The target is glutaredoxin from Actinomycetota.

Target sequence: MAESEGGEAVFYWRPGCPFCHVLDAGLRRAGVEVTRVDIWADPRAAAEVRSITGGDETVPTVVVGGSAMVNPSTSQVVAAVREHAPHLLRATEETSGGDRGGSRSWLARLLGG

Starting binder sequence: DRDKDLLYQLRADARRNPNTTMDVVRRADDPNKYDVNMRFRDGDGNSYTIVAVVDRRAREMDGVITDADGEPYPDDGPLRFQ

A model of the two together, with the target as the first chain:
């Protein structure tokens, strides 16, 4: 079905990372489903991040359908998910059909709109 | 030698992100605890302020992030790391 077809979204983070905390909160509010991977707990994930960044373990790092983003904004991740893995958007507009515009409205404000 | 030192990693984050400032003050009454005040901007241009305490021995960070309007962010609780 849709959950695996368009790809997946992996959110690499580490404990004590403020940028990670802010992005994670933004993704939750936008209704973006991600697999969260703590690179301090998983050396293979740390190695994957190093291969993406060219040698360091900069987080947050997000991969959506093979497209990698280092320290992305919420709006960048949402855009990548809409393009490569739209089934991962559980925002009320895509899932329940809520037409109050609230989910989309606050998302626009979060994305700086 | 540990890559899991919270203060080391916070300094590395600030260094890699030029729109970030960070002040760290070691507590006189507990040498394992540090008061951290940090300001940074996300990739959408939103600004945040962190006021936190890092306990290096416990490897914990407790604090609050506030957004540019002075509101807690996220509004569902303090930073929780271990």

Every complex described here was modelled, so both the structures and the binding outcomes are predictions rather than measurements.

## Design 1: K4Y + D42R

With K4Y + D42R in the binder, the modelled interface deteriorated relative to the start. Y4 still lay against target W40 but lacked the lysine's hydrogen bond to that residue's backbone. On strand 2, R42 gained hydrogen bonds to target N71 and the P72 backbone, while nearby binder D44 lost its bonds to target S73 and the T74 and S75 backbone. That may have been a poor trade.

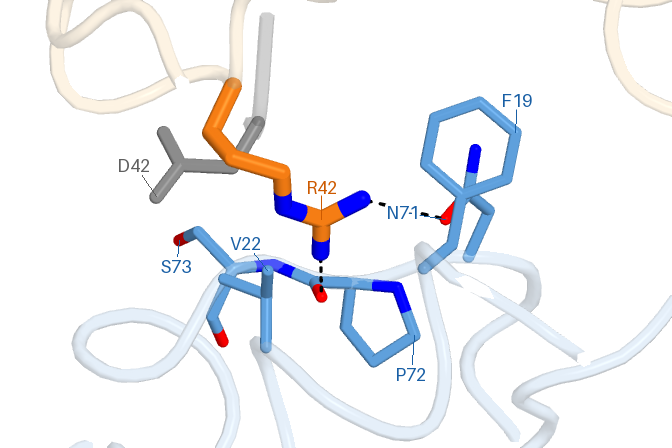
Binder substitution D42R, with the old side chain in gray, the new one in orange, and target residues including N71, P72 and S73 in blue. The close-ups each come from a single predicted structure, whose polar contacts are dashed; only those that persist from model to model count as bonds in the text.

## Design 2: Y73L

Y73L improved the modelled interface and became the running best. In this binder loop, tyrosine had touched target V22 and A25, whereas leucine sat against H21 and V22 of the same helix. Further along the loop, binder P78 reached target R36, and binder L79 reached target F11 and D24. The smaller hydrophobic side chain probably let the loop settle more closely.

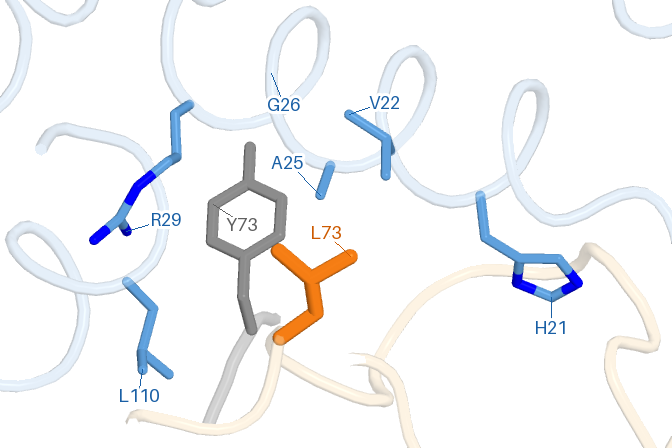
Y73L beside target H21, V22 and A25.

## Design 3: K4R + N17I

Adding K4R + N17I improved the modelled interface, and both were carried forward with L73. Binder K4 had no consistent partner in the running best, but arginine rested on target W40 and formed a salt bridge with E57. In the loop after helix 1, I17 kept the asparagine's contact with target F19 and added N71, while binder T20 and M38 also closed on F19. Charge pairing, better hydrophobic cover or both could account for the gain.

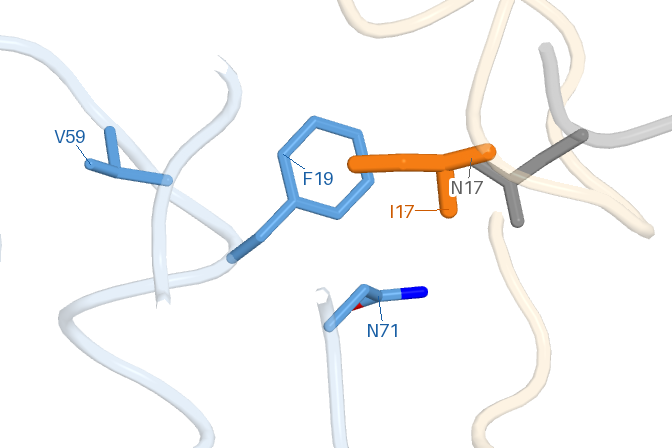
N17I with target F19, V59 and N71.

## Design 4: R16K + F40M

The modelled interface deteriorated with R16K + F40M. On helix 1, lysine preserved the hydrogen bond to target T58 but lost the arginine's salt bridge with D56, perhaps for lack of reach. On strand 2, methionine retained the phenylalanine's contacts with target F19 and V22 and added P18. The missing salt bridge is a plausible cause, although neither substitution was tested alone.

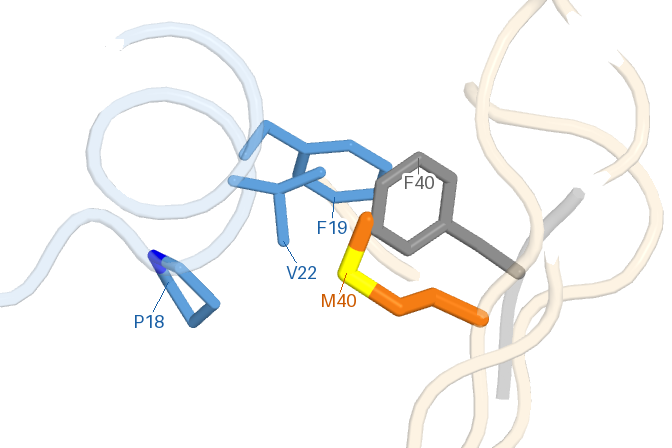
F40M next to target P18, F19 and V22.

## Design 5: M38L + D44Y

M38L + D44Y made the modelled interface deteriorate sharply. Binder loop residue D44 had hydrogen-bonded to target S73 and S75 and to the backbone of T74 and S75. Tyrosine replaced that network with simple contact against target S73 and L110. On strand 2, residue 38 switched from target F19 to P18, and binder D13 and T20 also left F19. Either loss could have mattered.

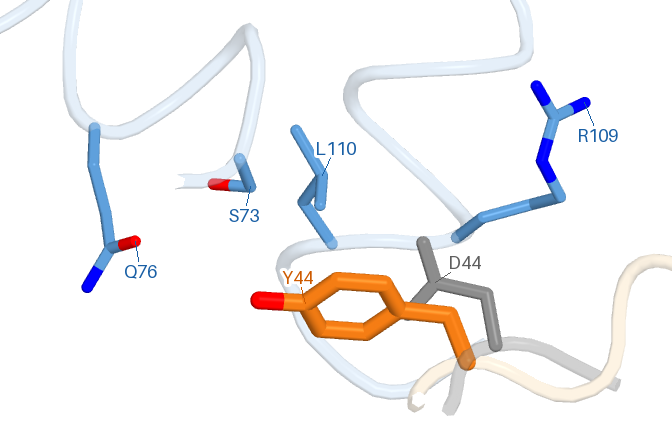
D44Y near target S73 and L110, with the old binder laid onto the new pose.

## Design 6: Q9D + D76I

Under Q9D + D76I, the modelled interface deteriorated. On helix 1, D9 engaged target R14 and W40 more closely than glutamine had, even hydrogen-bonding to W40. Loop residue 76 only grazed the target in either form. However, binder P78 lost target R36, and binder L79 lost target F11 and W13, suggesting that a loosened loop outweighed the local gain.

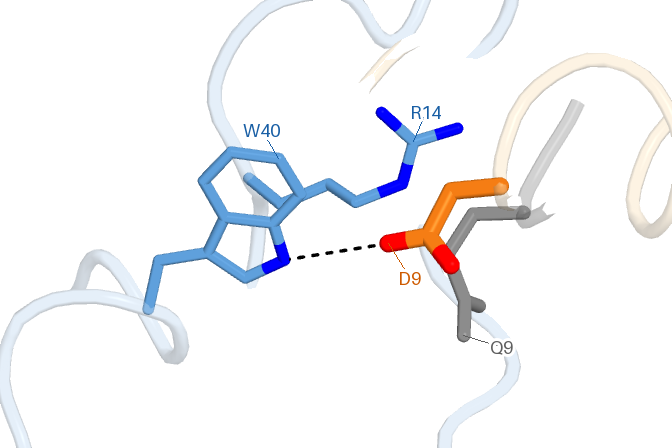
Q9D alongside target R14 and W40.

## Design 7: I65K + L79M

A large deterioration of the modelled interface followed I65K + L79M. Binder L79 had nestled among target F11, W13, C20, H21, D24 and R36, of which methionine kept only H21. On strand 4, K65 hydrogen-bonded to target H21 and touched V22, but gave up the isoleucine's contact with P18. The pose shifted too. A charge in a hydrophobic patch and the loss of leucine's branched shape are both reasonable suspects.

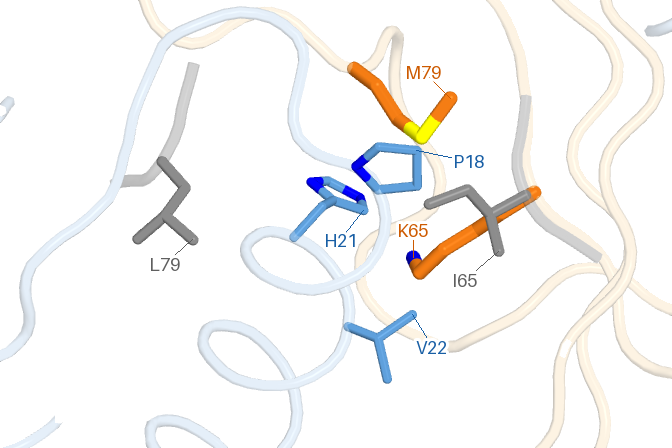
L79M and I65K with target P18, H21 and V22, the old binder superimposed on the new pose.

## Design 8: M61S + P78Y

M61S + P78Y caused the modelled interface to deteriorate markedly. On strand 4, serine lost the methionine's contact with target G16. Loop residue 78 left target R28 and R36 for W13, C20, H21 and D24, and made a backbone hydrogen bond with G16. The pose moved and binder L79 lost target F11 and W13, so the tyrosine may have competed for its neighbour's site.

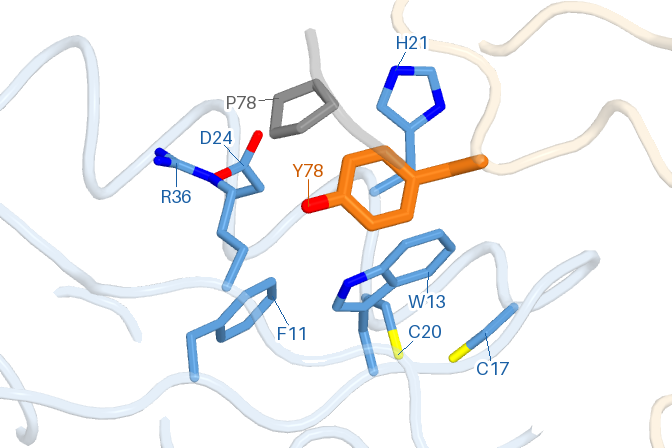
P78Y among target W13, C20, H21 and D24, with the old binder overlaid on the new pose.

## Design 9: R16L + F81L

The modelled interface deteriorated when R16L + F81L was introduced. L16 still touched target T58, but could supply neither the arginine's hydrogen bond to it nor the salt bridge with D56. Near the binder's C terminus, L81 only brushed target H21 and lacked the phenylalanine's backbone hydrogen bond with G16. Together with design 4, this hints that the arginine matters, though each design carried a second substitution.

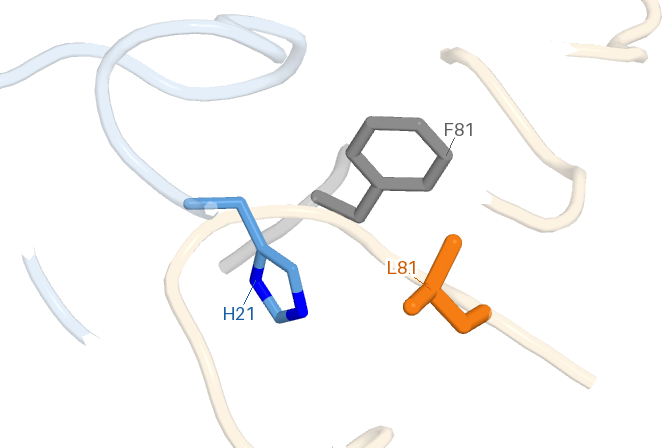
F81L beside target H21, with the old binder placed onto the new pose.

## Design 10: D13P + L73A

With D13P + L73A, the modelled interface deteriorated severely. Binder D13 had formed a salt bridge with target R14 and leaned on F19. Proline did neither, and it tends to distort helices such as the one it occupied here. A73 lost the leucine's contacts with target V22 and A25, and the pose shifted. Although trimming tyrosine to leucine had helped, alanine may have been too short.

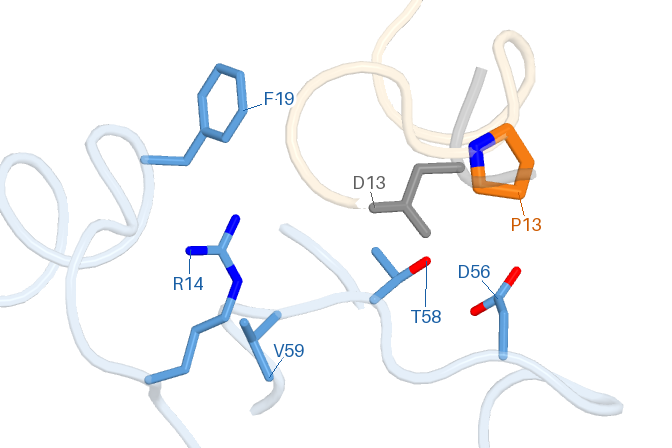
D13P with target R14, F19 and T58.

## Design 11: L6I + M61H

L6I + M61H led to a steep deterioration in the modelled interface. On helix 1, isoleucine kept the leucine's contact with target W40 and added G16, while H61 barely reached the G16 that methionine had covered. Binder R80 also lost its salt bridge with target D38. A rigid, polar ring may fit over glycine less well than methionine does, but these modest changes hardly explain so large an effect.

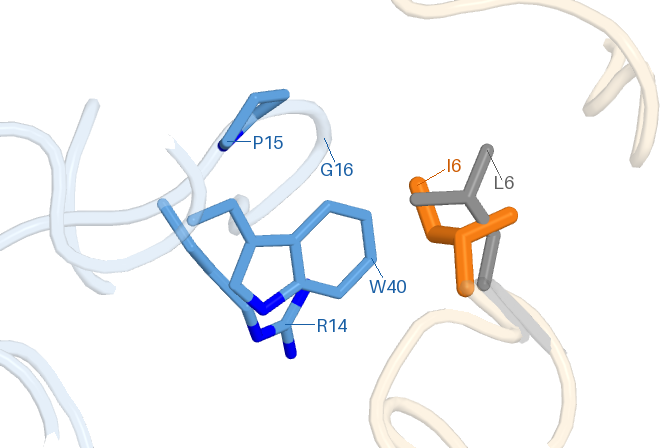
L6I near target P15, G16 and W40.

## Design 12: L10Y

On its own, L10Y made the modelled interface deteriorate greatly. This helix 1 leucine had rested on target P18. Tyrosine kept that contact and added a hydrogen bond to the target G16 backbone, but binder L73 lost target A25 and binder R80 lost target D38. The larger ring probably crowded a site suited to leucine, at a cost the new bond could not repay.

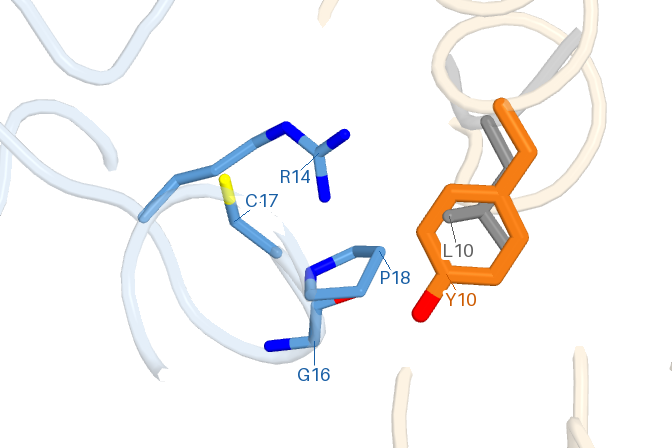
L10Y against target G16, C17 and P18.

## Design 13: I65L

The modelled interface deteriorated with I65L. Isoleucine on strand 4 had spanned target P18 and H21, whereas leucine touched only H21. Binder L79 lost its own contact with that histidine, and binder T20 left target F19. Since these isomers have the same size and similar hydrophobicity, the position of the branch seems to matter.

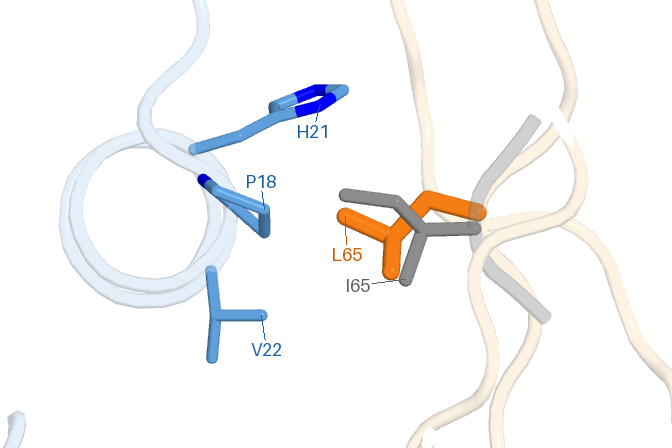
I65L with target P18, H21 and V22, the old binder aligned to the new pose.

## Design 14: D44Q + R80H

After D44Q + R80H, the modelled interface deteriorated substantially. Glutamine merely skimmed target S73, without the aspartate's hydrogen bonds. In the C-terminal loop, H80 lost the arginine's contact with target W13 and its salt bridge with D38. The pose changed, and binder D13, T20 and M38 all came away from target F19. Removing polar anchors at separate sites may have let the binder slide.

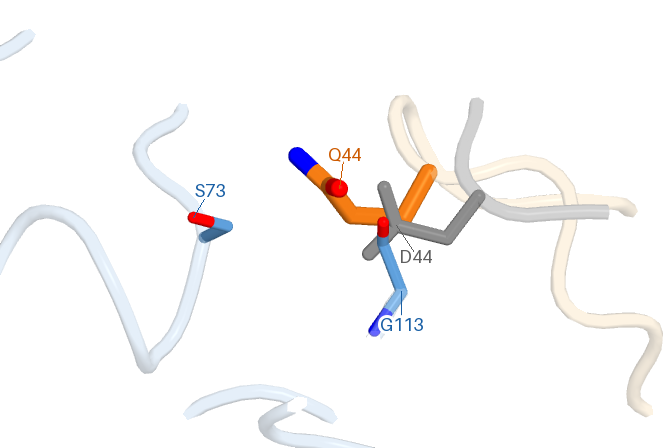
D44Q near target S73 and G113, with the old binder laid over the new pose.

## Design 15: D13Q + F40Y

D13Q + F40Y improved the modelled interface, and both joined the running best. Q13 exchanged the salt bridge with target R14 for a hydrogen bond, stayed against F19 and bonded to the V59 backbone. Binder Y40 kept target F19, gave up V22 and hydrogen-bonded to N71. Each thus added a polar partner while still covering the target's aromatic ring, a plausible benefit that cannot be assigned to either alone.

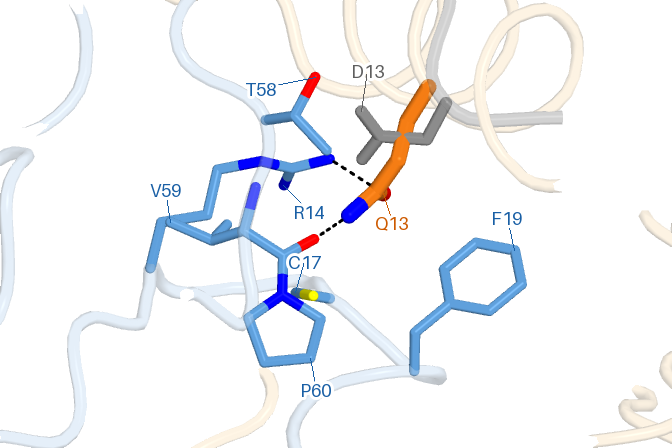
D13Q among target R14, F19 and V59.

## Design 16: D44V

The modelled interface deteriorated heavily with D44V. Valine made only glancing contact with target S75, and the aspartate's hydrogen bonds to S73, T74 and S75 disappeared. A short carboxylate suits the hydroxyls and exposed backbone amides at the start of a helix, which valine's side chain cannot satisfy. This single substitution supports the idea that losing D44 also hurt designs 5 and 14.

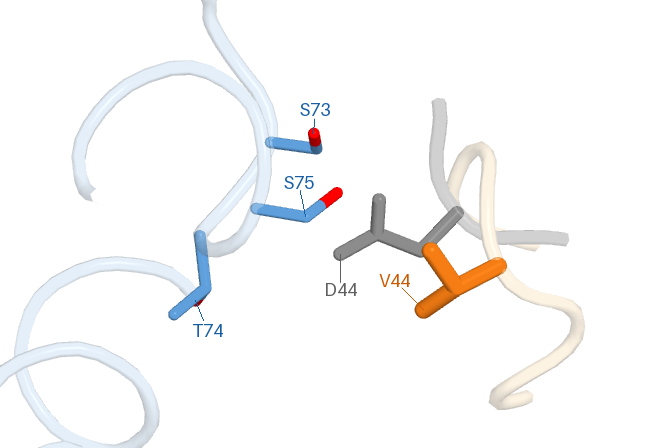
D44V facing target S73, T74 and S75.

## Design 17: L6F

L6F left the modelled interface essentially unchanged and was not carried forward. Phenylalanine kept the leucine's contact with target W40 and extended to P15 and G16, while binder I65 lost target V22. There appears to be room for a ring at this helix position, but no clear reward for filling it.

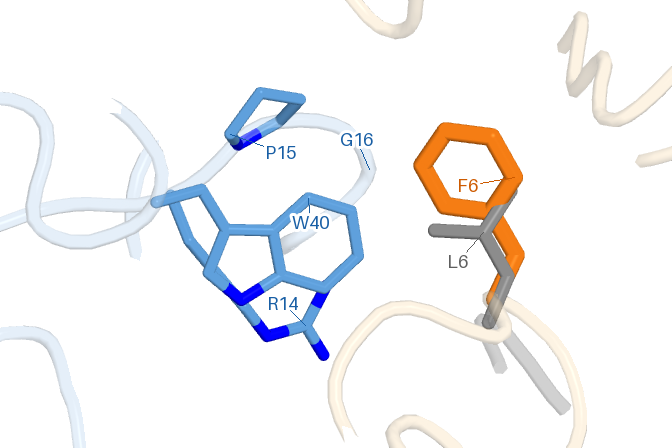
L6F beside target P15, G16 and W40.

## Design 18: G43A + M61S

G43A + M61S brought a deterioration in the modelled interface. Like glycine, A43 hardly met the target, but its loop neighbour D44 lost the hydrogen bond to the target T74 backbone. S61 retained only a trace of the methionine's contact with target G16. Both a disturbed loop and a side chain too short at position 61 could have contributed.

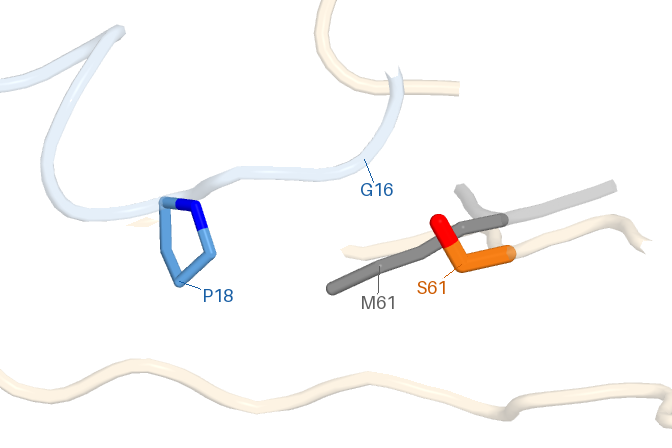
M61S next to target G16 and P18.

## Design 19: F81Y

With F81Y the modelled interface held about level, so the running best stayed as it was. Tyrosine lay against target P15, replacing the phenylalanine's contact with H21 and backbone hydrogen bond with G16. Binder D76 also lost a salt bridge with target R28. This end of the binder seems to tolerate more than one aromatic arrangement.

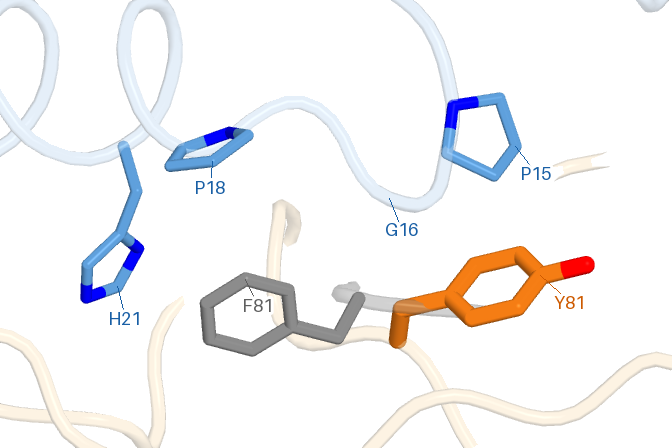
F81Y with target P15, G16 and H21.

## What the predictions favor

The best overall was design 15, which carried K4R + D13Q + N17I + F40Y + Y73L. Its modelled interface was greatly improved over the start and was predicted with confidence.

Final binder sequence: DRDRDLLYQLRAQARRIPNTTMDVVRRADDPNKYDVNMRYRDGDGNSYTIVAVVDRRAREMDGVITDADGEPLPDDGPLRFQ

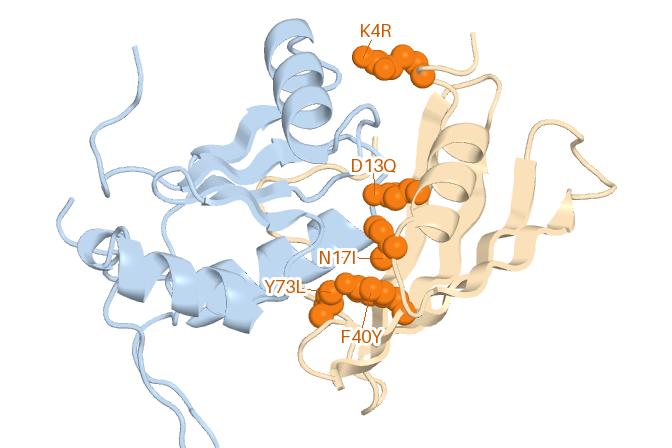
The whole final complex, with the target in pale blue, the binder in pale orange and the side chains that differ from the start as orange spheres.

The predictions favor a closely fitted hydrophobic centre over target P18, F19, H21 and V22. Single substitutions support leucine at binder position 10, isoleucine at 65 and leucine at 73. Paired substitutions suggest, less firmly, keeping binder I17 and M38 around target F19, binder M61 over target G16, and binder P78 and L79 arranged so that the leucine reaches target F11 and W13.

Around that centre, they favor specific polar partners. The clearest is binder D44 at target S73, T74 and S75. The best design also used arginines at binder positions 4 and 16 opposite target E57 and D56, with binder Q13 and Y40 supplying hydrogen bonds beside target F19. Binder positions 6 and 81 were more forgiving, accepting phenylalanine and tyrosine respectively.

The models argue against replacing binder D44, putting a bulky ring at position 10 or changing the branching at 65. Proline in helix 1, lysine at 65, tyrosine at 78 and very short side chains at 61 or 73 are also probably best avoided, although each was tested only alongside another substitution.